Interviewer: The target is a bacterial toxin of the death-on-curing family, from a type II toxin-antitoxin system: MTSWRWLSEKFILAVHDEHIAVHGGSEGIRDPGLLSSALARPQNLLAYSSPNIFDLAAAYAFGIIRNHPFVDGNKRTSFLAAYVFLDVNEWELIAPETEE

The starting antibody Fv, numbered sequentially along each chain, is: VH: DVQLQESGPSLVKPSQTLSLTCSVTGDSITGNRSSWIRKFPGNRLEYMGYVYVGDLKMYNPSLKSRISITRDTSKNQYYLDLNSVTTEDTATYYCANRGDRYWGQGTLVTVSA VL: DIVLTQSPATLSVTPGNSVSLSCRASQSINVFLHWYQQKSHESPRLLIKAASTLLSGIPSRFSGSGSGTDFTLSINSVETEDFGMYFCQQYLEDIYTFGGGTKLEIK

Computed backbone of the complex, before any changes:
């Protein structure tokens, strides 16, 4: 039985804040409700369908892209959210030594 | 092959800053979690923290006021700075990468007057 | 903080016999627990991820089980190269913690 380690809102905010600090752009959350809704999409998808890990990662990315919760950095944050979800739930995302 | 190598001083005086470098070959650190872990005398392991994709940093709360983990992706290196050390910081320090799949050999750092 | 308690602290075994090592979490960590081995003068080596998934290249005599708060690492027919320290690690939260370790030594 597969259990998923979900990303917290605190973690996503940290990812976004670091991106803006390093690469520039306007700080801030445009709409906190849209952020919360975006981050709920993967768990909602699980509740109503049989998603695989890639469907869940894509749900993070699409949620952030479509809801546009930040002033800037939505595209990068959406990518990083999907990336980290895959990484933390499947720490061997790249063909590691175990597939040699 | 992925290789990690810790480097830095083996002896540090109390109240100074402990600074270590992890040099990584055979893999890029850019997309990977780059971690520092230490093992105390008596075999207790402590996860100190990491730097991650997007330069995200997460630190053990017990060290938060003293620790800094940074990286230079152009050199494929990442760094540990631990301020205000005491003899209780004497430990073997390991760097680890790719979700702690790959570890360096470890470097013993002794904090002594 | 999530505390991982490993028992026993030391386990003496004659090669060829089987053993089980315990890791207990202070709160449910689902299956988000790794097992590491550290032999003398070596770095830790990841054996099992997510409580029960054996990494490729790790001998099949190793296995892991459990979920929630109680986890077990089992070694069937211990070999001489298996002696050393064994640590569990939780990764439910953003900062990870280790158990205190179990030393597996020759009887």
């Amino acid at each position: 039985m597969t259990s998923w380690r979900w990303l917290s809102e605190k973690f996503i905010l940290a990812v976004h804040d670091e991106h803006i600090a390093v690469h520039g752009g306007s700080e801030g959350i445009r709409d906190p409700g849209l952020l919360s809704s975006a981050l709920a999409r993967p768990q909602n998808l699980l509740a109503y369908s049989s998603p695989n890990i890639f469907d869940l990662a894509a749900a993070y990315a699409f949620g952030i892209i479509r809801n546009h919760p930040f002033v800037d950095g939505n595209k990068r944050t959406s990518f990083l959210a999907a990336y980290v979800f895959l990484d933390v739930n499947e720490w061997e995302l790249i063909a590691p030594e175990t597939e040699e | 092959d992925v290789q990690l190598q810790e480097s830095g001083p083996s002896l540090v005086k109390p109240s100074q800053t402990l600074s270590l470098t992890c040099s990584v070959t055979g893999d890029s650190i850019t997309g990977n979690r780059s971690s520092w872990i230490r093992k105390f005398p008596g075999n207790r392991l402590e996860y100190m923290g990491y730097v991650y994709v997007g330069d995200l940093k997460m630190y053990n709360p017990s060290l938060k006021s003293r620790i800094s983990i940074t990286r230079d992706t152009s050199k494929n290196q990442y760094y540990l700075d631990l301020n205000s050390v005491t003899t209780e910081d004497t430990a073997t320090y390991y760097c680890a990468n790719r979700g702690d799949r790959y570890w360096g050999q470890g470097t013993l750092v002794t904090v002594s007057a | 903080d999530i505390v991982l308690t490993q028992s026993p602290a030391t386990l003496s075994v004659t090669p060829g016999n089987s053993v089980s090592l315990s890791c207990r979490a202070s709160q449910s960590i689902n299956v988000f627990l790794h097992w590491y081995q550290q032999k003398s003068h070596e770095s830790p080596r990841l054996l099992i991820k997510a409580a029960s998934t054996l990494l490729s290249g790790i001998p099949s005599r190793f296995s892991g089980s459990g979920s929630g708060t109680d986890f077990t690492l089992s070694i069937n027919s211990v070999e001489t190269e298996d002696f050393g320290m064994y640590f569990c690690q939780q990764y439910l939260e953003d900062i990870y913690t280790f158990g205190g370790g179990t030393k597996l030594e020759i009887k």

Where do they meet?

Designer: Heavy CDR-H2 lies against the target's helices, around Phe11, Glu18, Leu80, Tyr83 and Asp87. Light CDR-L1 and CDR-L3 hold its loop from Ser3 to Arg5. All structures and outcomes here are predictions, untested by experiment. Each candidate is compared with the template, the best design so far.

Interviewer: What does light V31L/K49R do?

Designer: It scores below the template. Originally, light Val31 grazes target Ser3, and framework Lys49 forms a salt bridge with target Glu90. Both replacements are bulkier and might crowd the interface, but the candidate has no reliable placement, so the cause stays uncertain.

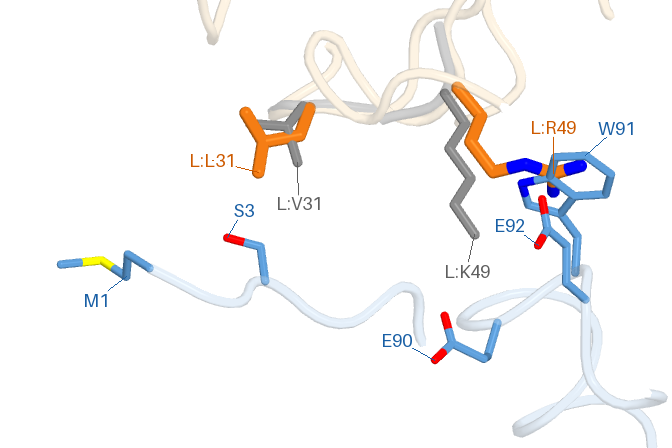
Light V31L/K49R is overlaid on the earlier pose near target Ser3 and Glu90, with old side chains gray, new ones orange and target residues blue. The close-ups each come from a single predicted structure, whose polar contacts are dashed; the text counts only contacts that most of the models share.

Interviewer: And heavy Y52F/light V31N?

Designer: This scores above the template and replaces it. In CDR-H2, Tyr52 touches target Val84 and hydrogen-bonds to Asp87. Phe52 lacks the hydroxyl and rests against Tyr83, Val84 and Asp87. Light Asn31, like the valine, only brushes target Ser3.

The pose shifts. Heavy Arg33 gains packing and a salt bridge with target Asp87, and heavy Val53 trades target Leu80 for Phe79. Heavy Gly31 loses its hydrogen bond to target Tyr83, while heavy Asp55 stops pressing against the like-charged target Glu18. Better charge pairing may help, though neither change is tested alone.

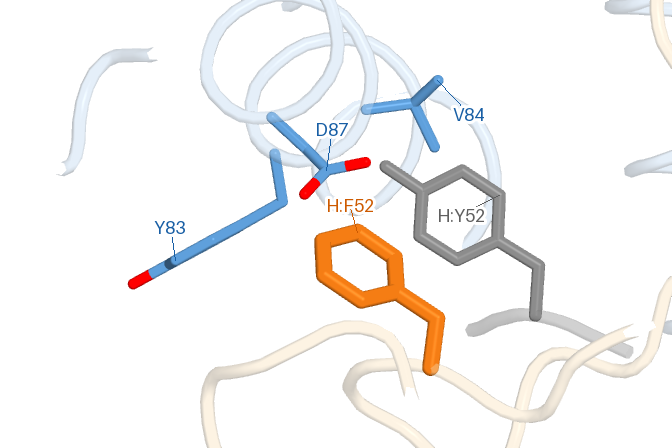
Heavy Y52F is shown with target Tyr83, Val84 and Asp87.

Interviewer: How does heavy N32H/K57R fare?

Designer: It scores about level, so the template stays. Position 32 in CDR-H1 makes no lasting contact either way. In CDR-H2, Lys57 skims target Glu18, and arginine merely adds a glancing touch on Val22. Heavy Arg33 loses its packing against target Asp87.

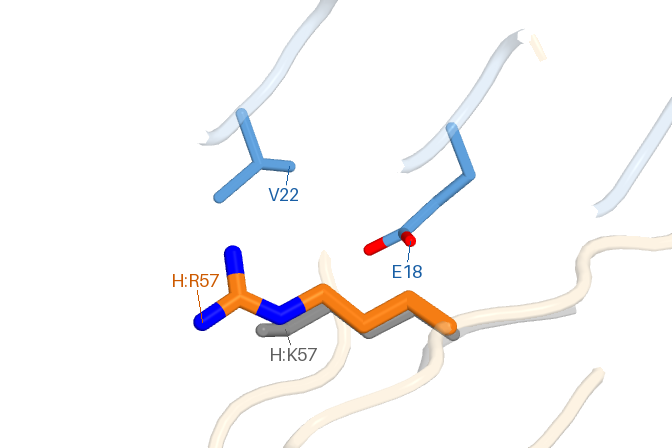
Heavy K57R is shown with target Glu18 and Val22.

Interviewer: What about heavy N32H/G99R?

Designer: Again the score is comparable, and neither change is kept. His32 comes just within reach of target Glu92 and Ile94. In CDR-H3, Gly99 hardly meets target Asp87, whereas Arg99 lies against Asp87 and Glu90 and forms salt bridges with Asp87 and Glu92. Heavy Arg33 loses its packing there. The cost of stripping water from these charges may offset their attraction.

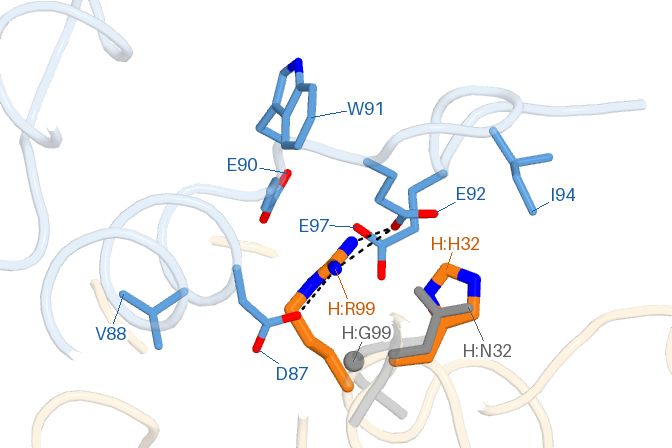
Heavy N32H/G99R is shown with target residues including Asp87, Glu90, Glu92 and Ile94.

Interviewer: And heavy Y102D/light N30G?

Designer: The pair ties with the template, which stays. Neither position, in CDR-H3 and CDR-L1 respectively, holds the target steadily before or after. That fits the outcome, although the pose moves.

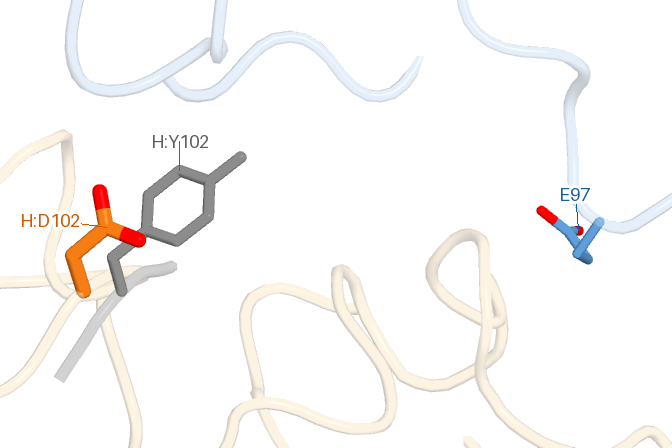
Heavy Y102D is shown with target Glu97.

Interviewer: What happens with light Y96R?

Designer: It scores above the template and is carried forward. Tyr96 in CDR-L3 brushes target Arg5 and Val88, while arginine makes no persistent contact. The gains lie elsewhere: heavy Lys57 forms a backbone hydrogen bond with target Glu18, heavy Met58 reaches target Ala14, and light Glu93 recovers its backbone hydrogen bond with target Arg5. Heavy Arg33 gives up packing against target Asp87 but retains the salt bridge. The benefit seems indirect, perhaps because neighbouring loops settle better without the ring.

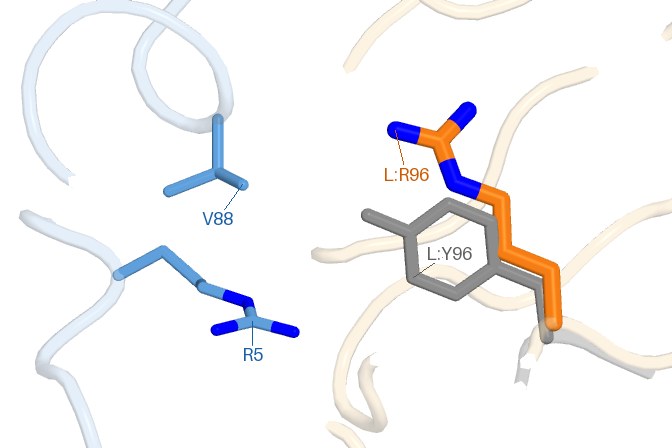
Light Y96R is shown with target Arg5 and Val88.

Interviewer: What does heavy N32H/G99R do on this template?

Designer: It scores much the same and is set aside. The pose shifts, and position 32 swaps a faint touch on target Glu92 for one on Leu93. Where Gly99 has no stable contact, arginine again meets target Asp87 and Glu90 and pairs with Asp87 and Glu92.

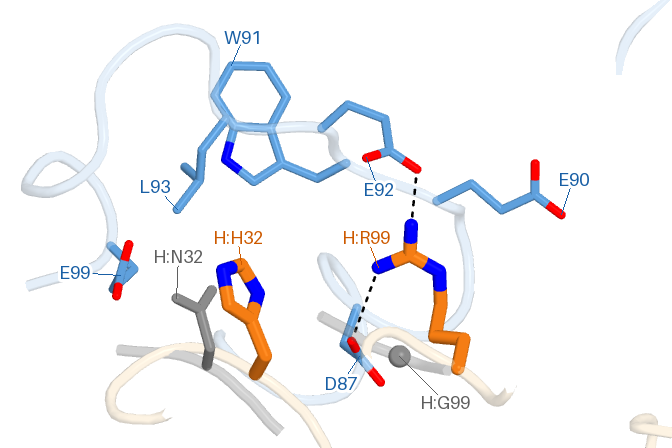
Heavy N32H/G99R is shown with target residues including Asp87, Glu90, Glu92 and Leu93.

Interviewer: And heavy G99R alone?

Designer: The score is level, leaving the template in place. Unlike glycine, arginine engages target Asp87 through packing, a salt bridge and a hydrogen bond to its backbone. So His32 does not appear to be masking a benefit.

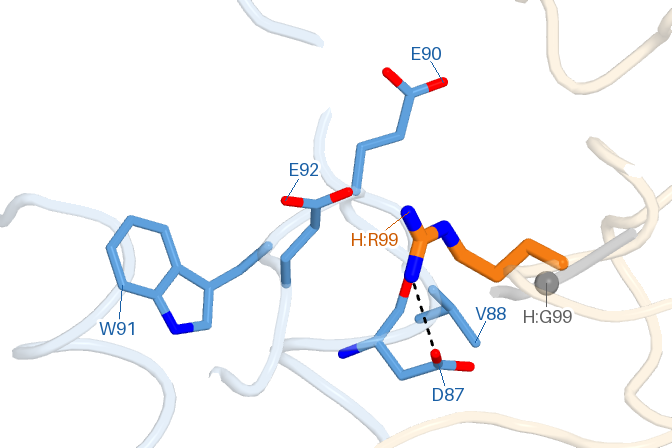
Heavy G99R is shown with target Asp87, Glu90 and Glu92.

Interviewer: How about heavy K57R alone?

Designer: It matches the template without displacing it. Lysine and arginine both make the backbone hydrogen bond with target Glu18, which suggests that either long, positive side chain serves.

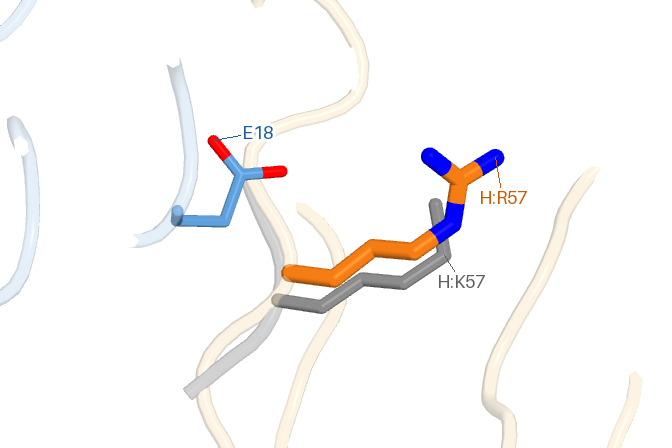
Heavy K57R is shown with target Glu18.

Interviewer: What comes of heavy N32L/L56D?

Designer: That scores far below the template. Asn32 only grazes target Glu92, but Leu56 in CDR-H2 nestles against target Val15, Glu18 and Leu80. Aspartate would put a negative charge beside both hydrophobic residues and a glutamate. That is the likelier culprit, though the changes come together and the model cannot place the candidate with confidence.

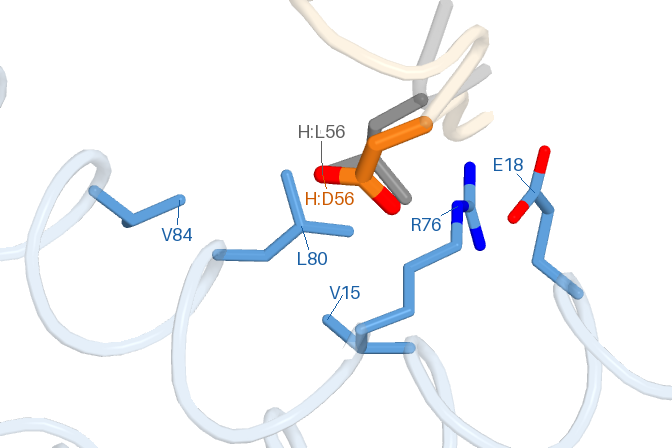
Heavy L56D is overlaid on the earlier pose with target residues including Val15, Glu18 and Leu80.

Interviewer: And heavy T30A?

Designer: It scores on a par with the template and is not adopted. Neither threonine nor alanine at this CDR-H1 position engages the target consistently. Heavy Val53 loses contact with target Phe79, at no evident cost.

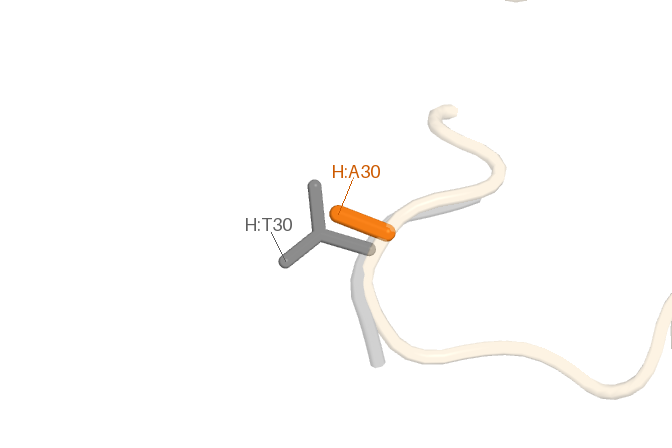
Heavy T30A is shown with no target residue close enough to draw.

Interviewer: What about heavy G99R/light N30D?

Designer: The score hardly moves, so the template stands. Heavy Arg99 adds its salt bridges with target Asp87 and Glu92, the backbone bond to Asp87 and contact with Glu90. Light position 30 stays unengaged. Meanwhile light Phe32 loses target Trp4, and light Glu93 loses its bond to target Arg5, so gains and losses may cancel.

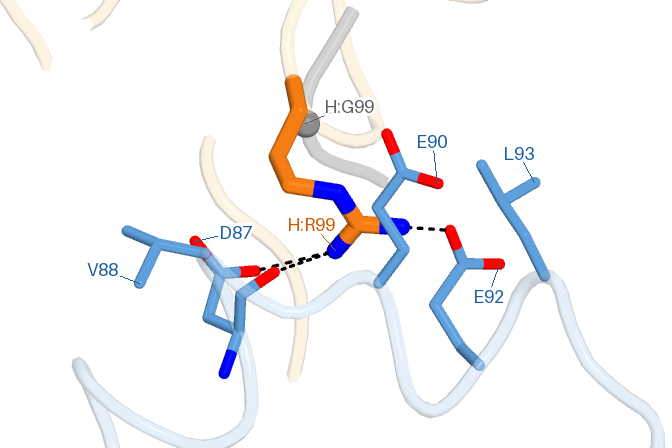
Heavy G99R is shown with target residues including Asp87, Glu90 and Glu92.

Interviewer: How does heavy G54V do?

Designer: It scores below the template. Valine preserves Gly54's backbone hydrogen bond with target Arg76 and adds contact with Leu80, while light Lys49 reaches target Glu92. But its CDR-H2 neighbours lose ground: Val53 leaves target Phe79, Leu56 leaves Glu18, and Lys57 loses its backbone bond to Glu18. Glycine probably permits a loop shape that branched valine disturbs.

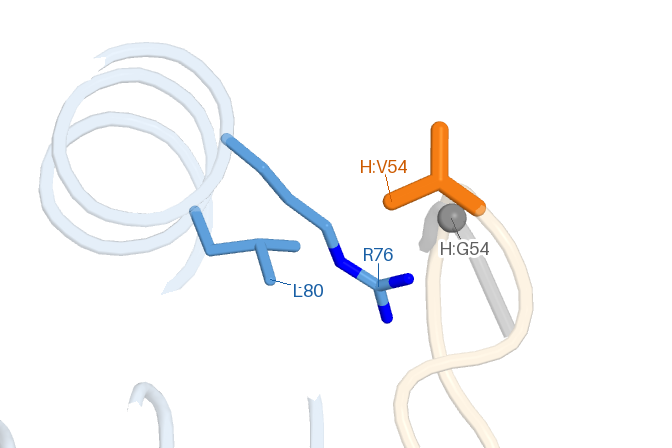
Heavy G54V is shown with target Arg76 and Leu80.

Interviewer: And heavy G31L/light Y91D?

Designer: This candidate scores far below the template. Heavy position 31 in CDR-H1 exchanges a slight touch on target Glu92 for one on Tyr83. In CDR-L3, Asp91 keeps the tyrosine's backbone bond to target Arg5 and adds a salt bridge. Yet light Phe32 loses target Trp4, heavy Val53 loses Phe79, and heavy Lys57 loses its bond to Glu18. Removing either the flexible glycine or the aromatic ring could unsettle the loops, and the two effects cannot be separated.

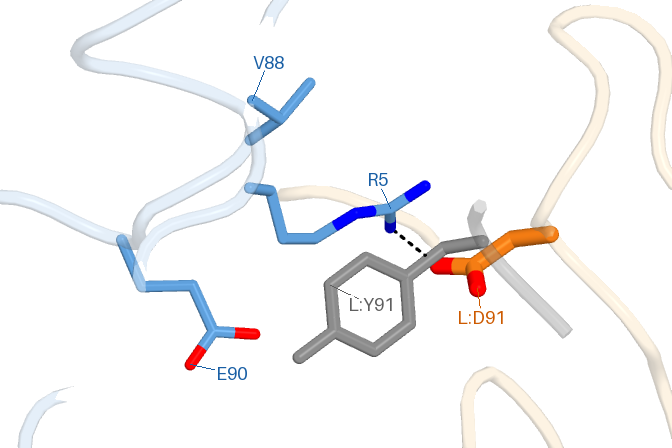
Light Y91D is shown with target Arg5, Val88 and Glu90.

Interviewer: What does heavy R101G do?

Designer: It scores about even, and the template is retained. Arg101 in CDR-H3 leans on target Leu93, and glycine gives that up, so this contact appears dispensable.

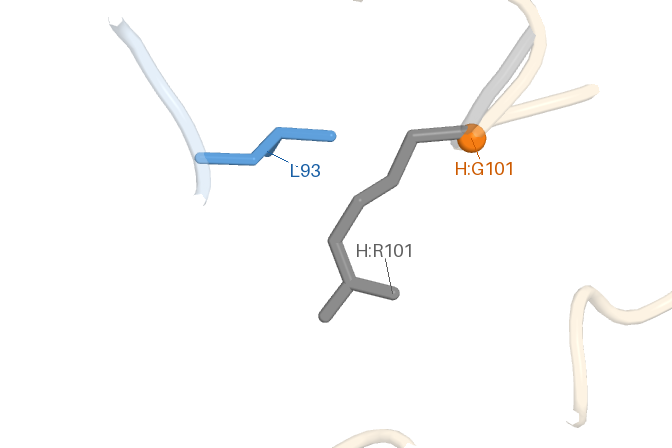
Heavy R101G is shown with target Leu93.

Interviewer: Which design is best overall?

Designer: The one carrying heavy Y52F and light V31N/Y96R. It scores far above the start, with a moderately confident predicted interface: VH: DVQLQESGPSLVKPSQTLSLTCSVTGDSITGNRSSWIRKFPGNRLEYMGYVFVGDLKMYNPSLKSRISITRDTSKNQYYLDLNSVTTEDTATYYCANRGDRYWGQGTLVTVSA VL: DIVLTQSPATLSVTPGNSVSLSCRASQSINNFLHWYQQKSHESPRLLIKAASTLLSGIPSRFSGSGSGTDFTLSINSVETEDFGMYFCQQYLEDIRTFGGGTKLEIK

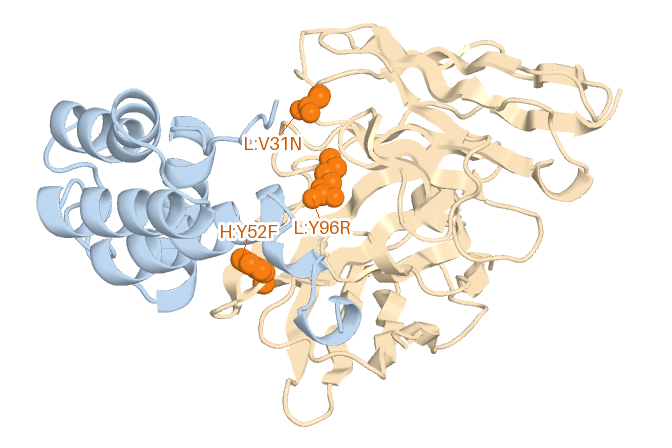
The final complex shows the target in pale blue, the binder in pale orange and the changed side chains as orange spheres.

Interviewer: What does this target want from a binder?

Designer: The predictions favor a hydrophobic CDR-H2 against the helices: heavy Phe52 and Val53 around target Tyr83, Leu56 between target Val15 and Leu80, and Met58 on target Phe11 and Ala14. They prefer glycine to valine at heavy 54 and accept lysine or arginine at heavy 57.

Positive side chains meet the acids, with heavy Arg33 at target Asp87 and light Lys49, joined by His34, at target Glu90. Aromatic light Phe32 covers target Ser3 to Arg5, while light 91 to 93 hold Arg5 through backbone hydrogen bonds. Arginine is favored over tyrosine at light 96, apparently for indirect reasons.

The predictions argue against bulk at heavy 54 and, less certainly because the changes come paired, against aspartate at heavy 56 or light 91, leucine at heavy 31, and light V31L/K49R. Extra salt bridges from heavy 99 bring no predicted gain, so preserving the fit of the loops seems to matter more than adding charge pairs.